# Reading the interface of a minibinder and a TNase-like domain

The surface this binder covers is built from helices, neighbouring loops and a little strand, and it mixes acidic side chains with aromatic and aliphatic ones. It belongs to a TNase-like domain-containing protein from the Patescibacteria group.

Target sequence: MGDFSQGIYSVSKTPTPLTPISTSTPPRVESLIVTRVVDGDTIVVLINGVSEKVRLIGVDTPETVDPRKAVQCFGKEASMFAEDLLLNNAVRLEADASQDNRDKYGRLLRYVFLENGSTNNMLINKEIISEGYGHEYTYRIPYKYQNDFKNAEQIAREAQKGLWANEACGFNNMK

The binder has 75 residues and meets the target through its second and third helices.

Starting sequence: MSREERREKIRILREILKDPEGRSLFRRFRYAVRHGRAGSMIRRLKNPSLARDLAVLASMSEEELEELIREVYAR

In silico complex, binder last:
Amino acid sequence: MGDFSQGIYSVSKTPTPLTPISTSTPPRVESLIVTRVVDGDTIVVLINGVSEKVRLIGVDTPETVDPRKAVQCFGKEASMFAEDLLLNNAVRLEADASQDNRDKYGRLLRYVFLENGSTNNMLINKEIISEGYGHEYTYRIPYKYQNDFKNAEQIAREAQKGLWANEACGFNNMK
Amino acid sequence: MSREERREKIRILREILKDPEGRSLFRRFRYAVRHGRAGSMIRRLKNPSLARDLAVLASMSEEELEELIREVYAR
Repeated sequence: MGDFSQGIYSVSKTPTPLTPISTSTPPRVESLIVTRVVDGDTIVVLINGVSEKVRLIGVDTPETVDPRKAVQCFGKEASMFAEDLLLNNAVRLEADASQDNRDKYGRLLRYVFLENGSTNNMLINKEIISEGYGHEYTYRIPYKYQNDFKNAEQIAREAQKGLWANEACGFNNMK
Repeated sequence: MSREERREKIRILREILKDPEGRSLFRRFRYAVRHGRAGSMIRRLKNPSLARDLAVLASMSEEELEELIREVYAR
């Protein structure tokens, strides 16, 4: 069960070096550019010249189905929010050893951190939930930030953010 | 900011809020302002008139923008 942690830290890293005799330096995380947002919980990043679809762990945004099912309220909004935040921006991906590396559709399962100035370590998976663009989602096994994301959803609901606002989705329909 | 500038910004905001697409755009713009990303959002807009209008609103601080919003919704 714990053998999936080998991707966490490899002590015998090749220091691509730059430089002198190897010393243990923190791994340099390369900036990965988001080249497309598929929908609110799925993006495409370029990794070593290869486009990879990334499914955000712990998040389920309303469906942005191809057809006129804009009926899934806030799906387009969630996609646009993710686009505004991520498209053509640098991110860092983090795997979770408790989860599969890829889902059954071949998408990488990752946490996505926005690598920009004043938004230090913004975890995009959580931000989507906190701003009311998606739900917390647990597939089979609790993931690293599950409690944090469940709490973020509860706070977003109580604050009536995004899709939880009275005038946004189902609540407006009751009038 | 002058009173005339404030009136112009209110007019712009009301125009944006007339339809659902404008309201969705403005919600995302408010987030962008709060996080210092309004400029990059505006540069990605395809509609030059909307980009110009949002650039005018982005000249305000977050606090000024939120006060303007309260005024617009109070009517």

All structures and binding effects described here are computed rather than measured. Each candidate is made from, and compared with, the reference, meaning the best design so far. Substitutions are always in the binder.

## The contact face of helix 2

Compare the R27H/Y31F candidate with the reference: which is expected to bind more tightly?

Prediction: The reference. Its Arg27 lies against target Phe74, while its Tyr31 touches target Phe81, Glu127 and Glu131 and hydrogen-bonds to Glu127. The candidate has no reliably modelled position on the target, and the loss cannot be assigned to either substitution.

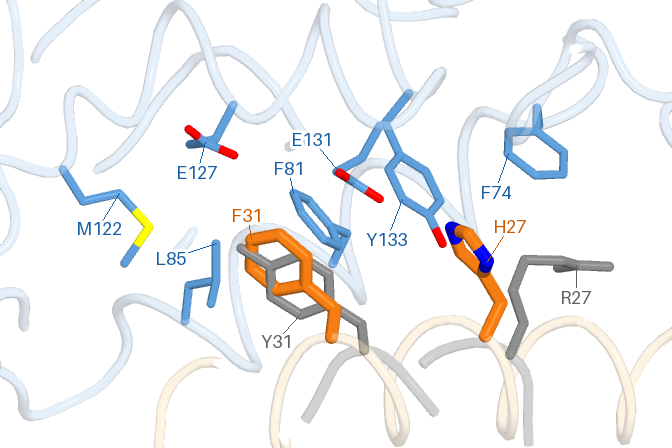
Y31F and R27H, with old side chains gray, new ones orange and target residues, including Phe74, Phe81 and Glu127, blue. Each close-up shows one of several predicted models, with close polar atoms joined by dashes; only those that persist from model to model count as bonds in the text.

What effect do R28K and R34H have on modelled recognition of the target?

Prediction: Recognition suffers. Binder Arg28 rests on target Met80 and Phe81 and forms a salt bridge with Asp84, while binder Arg34 pairs with target Glu131. Lysine is shorter than arginine and histidine is mostly uncharged, so either bridge could weaken, but the candidate's placement is too uncertain to tell.

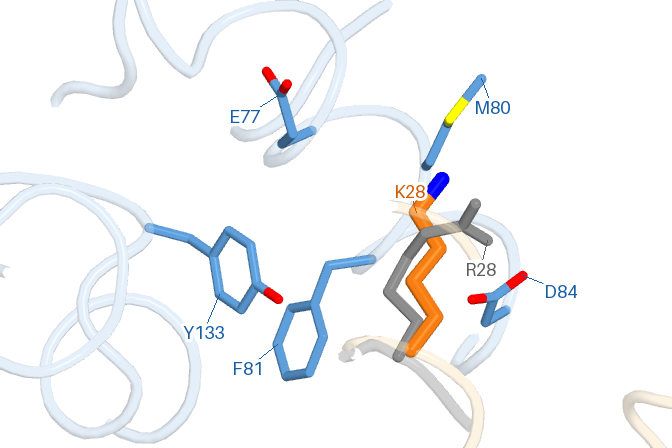
R28K laid onto the reference's pose, near target Met80, Phe81 and Asp84.

Do R27F and Y31H push predicted affinity up or down?

Prediction: Down. Phenylalanine removes the binder's charge beside target Phe74, and histidine offers target Phe81 a smaller, more polar ring. Either could be costly, and no dependable bound arrangement emerges to separate them.

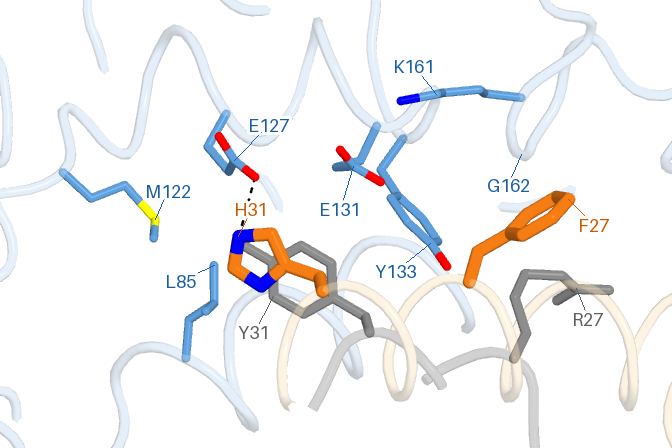
Y31H and R27F, with target residues including Glu127, Glu131 and Tyr133.

Is computed binding preserved, improved or reduced following R27I alone?

Prediction: Reduced, so the starting design remains the reference. A short, branched isoleucine may lack the reach that brings binder Arg27 to target Phe74, or the charge may matter. The new contacts cannot be modelled with confidence.

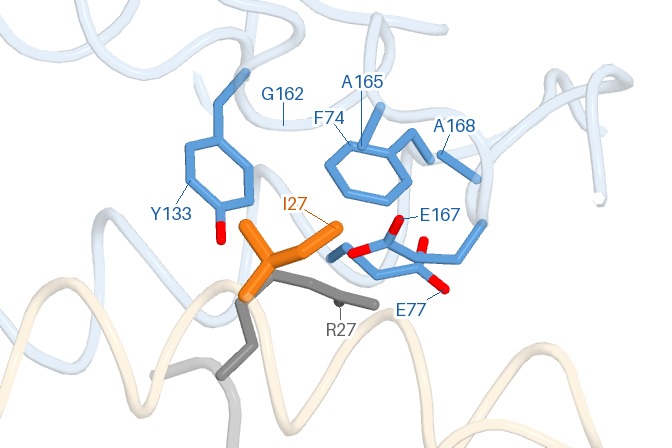
R27I, with target residues including Phe74, Glu77 and Tyr133.

## Where helix 2 leads into helix 3

Is the Y31F/H35I candidate expected to gain or lose affinity?

Prediction: It gains affinity and becomes the reference. Binder Phe31 gives up tyrosine's contact with target Glu127, hydrogen bond included, keeps Phe81 and Glu131, and adds Leu85. Where binder His35 only grazes target Met122 and Glu127, Ile35 sits against Met122 and hydrogen-bonds through its backbone to Asn116. Binder Arg37 also reaches target Leu114. Nonpolar side chains plausibly suit this patch, though neither substitution can take the credit alone.

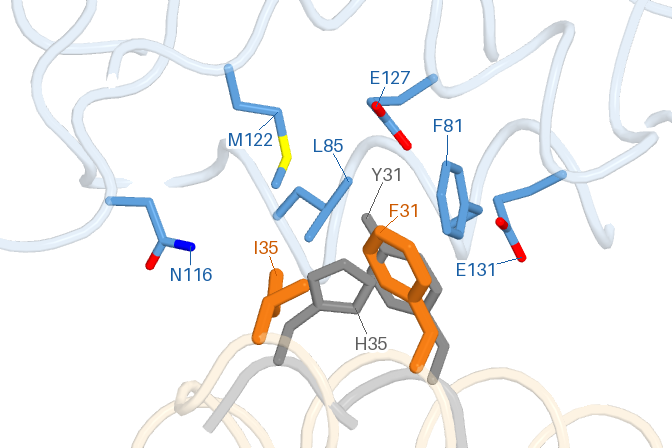
Y31F and H35I, with target residues including Phe81, Leu85, Asn116 and Met122.

How would S40N change the binder's modelled engagement with the target?

Prediction: It strengthens engagement and is carried forward. Ser40, on binder helix 3, has no lasting partner, whereas Asn40 hydrogen-bonds to target Asn89. The longer amide side chain probably spans a gap that serine cannot.

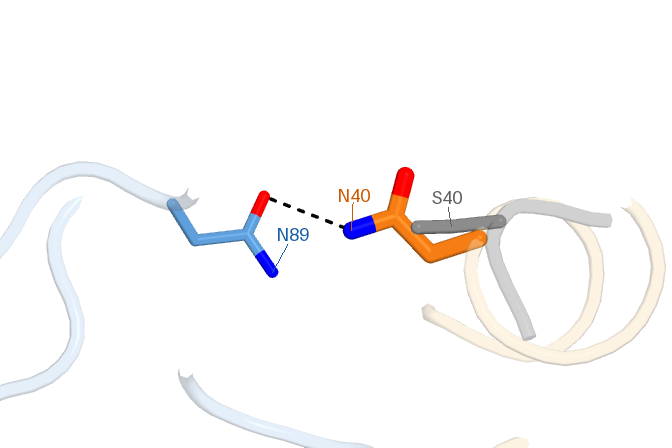
S40N beside target Asn89.

## Around target Tyr133 and Asp84

Which is predicted to bind more tightly, the R27M candidate or the reference?

Prediction: The reference. Its Arg27 now only brushes target Tyr133, while Met27 settles against target Phe74, Tyr133 and Gly162. The added contacts do not explain the loss. One possibility is that positive charge is useful near this acidic surface.

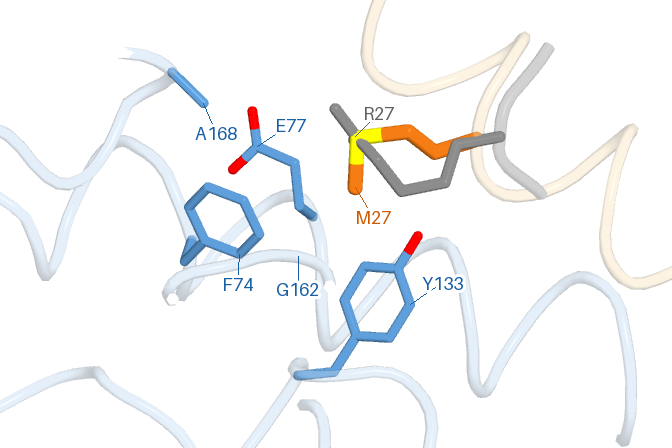
R27M, with target residues including Phe74, Tyr133 and Gly162.

What does R28N do to computed recognition of the target?

Prediction: Recognition suffers greatly. Binder Arg28 lies along target Met80, Phe81 and Asp84 and pairs its charge with Asp84. Asparagine is neutral and much shorter, so it probably does neither job. The candidate finds no convincing seat on the target.

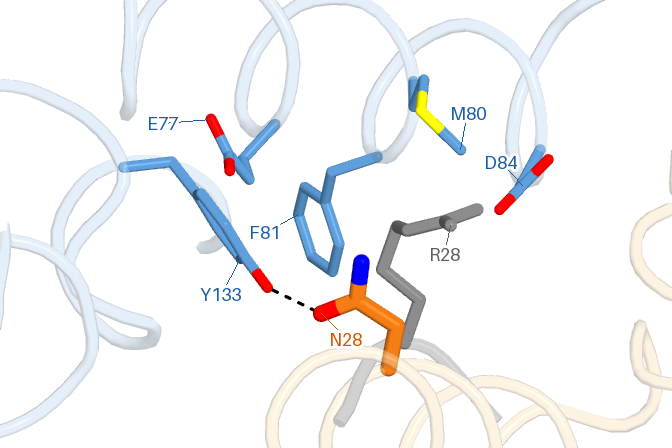
R28N, with target residues including Met80, Phe81 and Asp84.

Does A32L move expected affinity up or down?

Prediction: Up, by a large margin, making this the new reference. Binder Ala32 makes no consistent contact, but Leu32 leans on target Asp84. On binder helix 3, Arg37 gains a hydrogen bond to target Asn89, and Asn40 gains one to the backbone of target Asp84. Binder Arg28 and Met41 stop packing against Asp84, although the Arg28 salt bridge stays. Leucine seems to fill spare space and help seat the neighbouring helix.

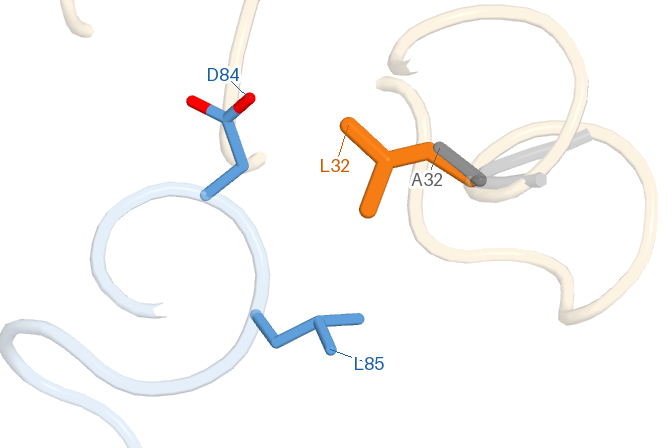
A32L beside target Asp84 and Leu85.

## The patch around target Phe81 and Met122

Following F31L, is predicted binding preserved, improved or reduced?

Prediction: Sharply reduced. Binder Phe31 spans target Phe81, Leu85, Met122, Glu127 and Glu131, of which Leu31 retains only Phe81. A new contact between binder Arg44 and target Glu83 does not compensate. Hydrophobicity alone appears insufficient without the breadth of a ring.

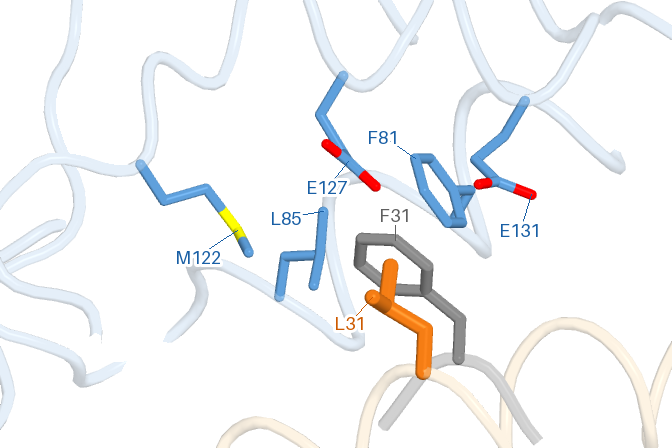
F31L among target Phe81, Leu85, Met122, Glu127 and Glu131.

Does the I35Q candidate gain or lose computed affinity?

Prediction: It loses a great deal. Binder Gln35 still touches target Met122, but the backbone hydrogen bond to target Asn116 disappears. Binder Phe31 also loses target Glu127, and binder Arg37 its bond to target Asn89. Since glutamine has the same backbone atoms as isoleucine, its flexible, polar side chain may act by disturbing how this region sits.

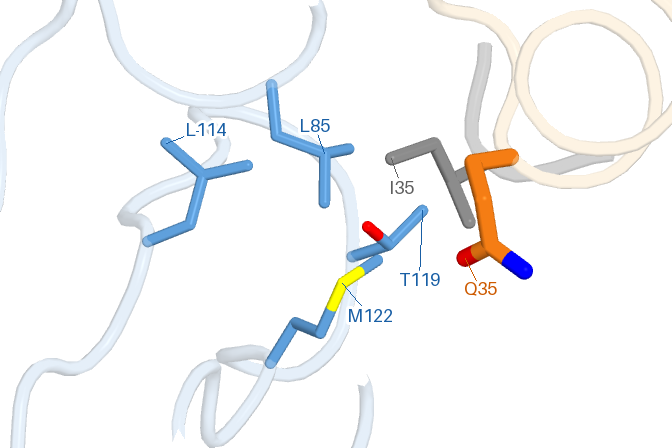
I35Q, with target Leu85, Leu114, Thr119 and Met122.

How is R28Y expected to change engagement with the target?

Prediction: It weakens engagement severely. Binder Tyr28 touches target Phe81 and Tyr133 but leaves Met80, and a hydrogen bond replaces the salt bridge to Asp84. The binder shifts: helix 3 makes some new contacts, but its Arg37 loses the bond to target Asn89, and binder Phe31 parts from target Leu85 and Met122. The cost likely reflects both lost charge and displacement.

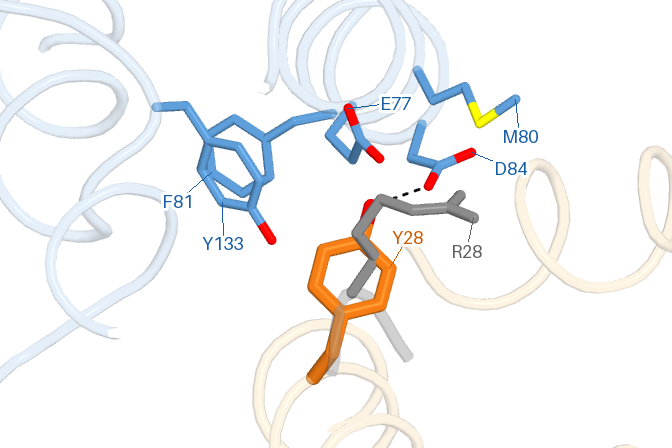
R28Y, with target residues including Phe81, Asp84 and Tyr133.

## Both binder helices along the target surface

Compare the L32A/I35A candidate with the reference: which has the tighter modelled binding?

Prediction: The reference. Binder Ala32 loses leucine's contact with target Asp84 and only skims Leu85. Binder Ala35 keeps both the backbone bond to target Asn116 and the contact with Met122, while binder Arg37 trades target Asn89 and Asn116 for Leu85. Undoing A32L probably contributes, but the effect of I35A is not isolated.

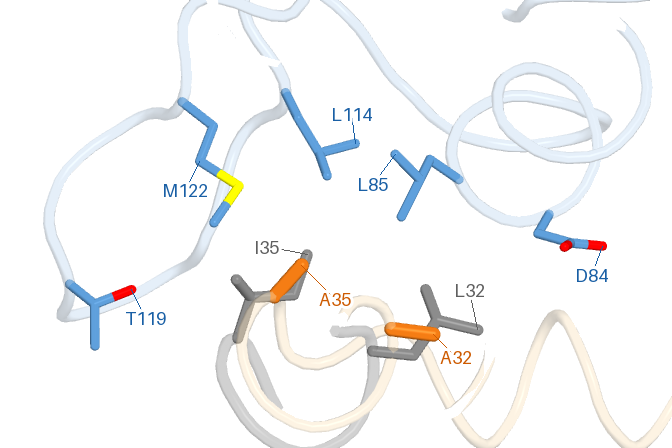
I35A and L32A, with target residues including Asp84, Leu85 and Met122.

How do R28F and M41R affect predicted recognition of the target?

Prediction: Recognition suffers badly, and no trustworthy bound structure results. Binder Phe28 cannot form arginine's salt bridge with target Asp84. Binder Met41 lies just at the edge of that aspartate, yet an arginine there does not rescue the candidate. This fits the other losses at position 28, although M41R may carry its own cost.

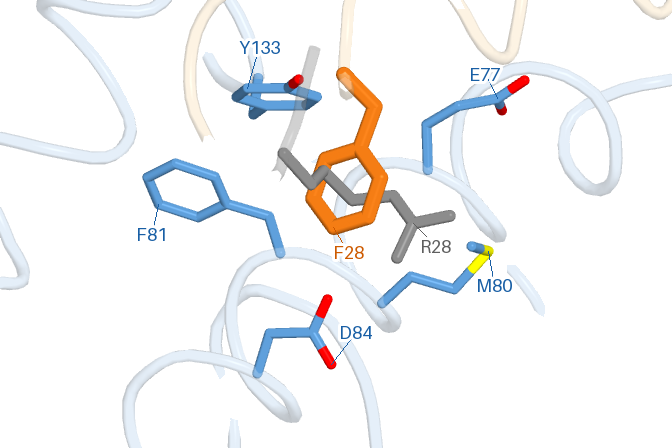
R28F, with target residues including Met80, Phe81 and Asp84.

Do F31Y and I35R send computed affinity up or down?

Prediction: Far down. Both new side chains engage target Glu127, Tyr31 by a hydrogen bond and Arg35 by a salt bridge. However, the ring loses target Met122, and position 35 loses its backbone bond to target Asn116. Binder Arg34 also gives up its bridge to target Glu131, and binder Arg37 leaves target Asn89 and Asn116. The new polar pairings apparently cost more than they return.

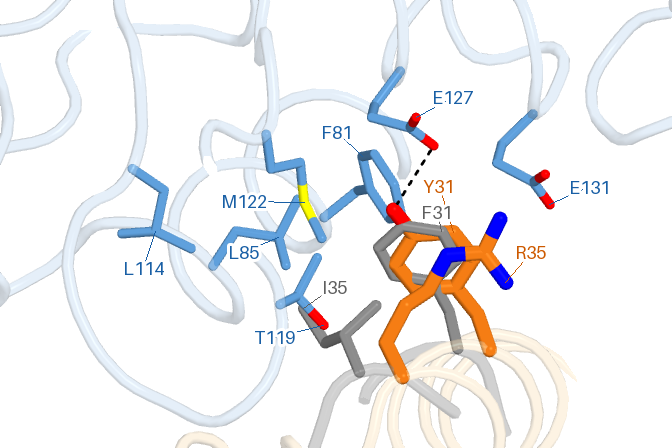
F31Y and I35R, with target residues including Phe81, Met122, Glu127 and Glu131.

## The whole interface

The best design overall carries Y31F, A32L, H35I and S40N, and is predicted to bind far better than the start, with a confidently modelled interface.

Final sequence: MSREERREKIRILREILKDPEGRSLFRRFRFLVRIGRAGNMIRRLKNPSLARDLAVLASMSEEELEELIREVYAR

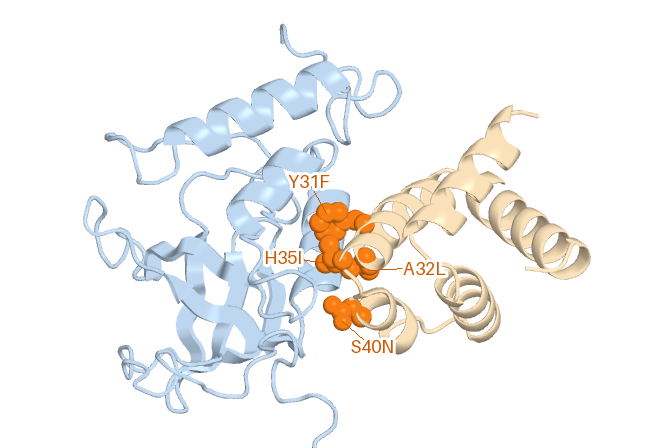
The final complex, with the target pale blue, the binder pale orange and side chains that differ from the start as orange spheres.

On binder helix 2, the predictions favor a nonpolar cluster: phenylalanine at 31 across target Phe81, Leu85 and Met122, leucine at 32 against target Asp84, and isoleucine at 35 beside target Met122. Arginines flank it. Binder Arg28 combines packing with a salt bridge to target Asp84, and binder Arg27 hydrogen-bonds in the final model to target Tyr133 and the Glu131 backbone. Binder Arg34 pairs with target Glu131 despite the like charge of target Lys161 nearby, though it is never varied alone.

On binder helix 3, the predictions favor asparagine over serine at 40, whose final partners are the backbones of target Asp84 and Leu85 rather than Asn89. Binder Arg37 hydrogen-bonds to target Asn89 and the Glu115 backbone, and binder Arg44 forms salt bridges with target Glu83 and Asp84, but neither arginine is tested by substitution.

The predictions argue against replacing binder Arg27 or Arg28, shrinking 31 to leucine, placing glutamine at 35, or pairing Tyr31 with Arg35. On this surface, a new contact is worth judging alongside the contacts it displaces.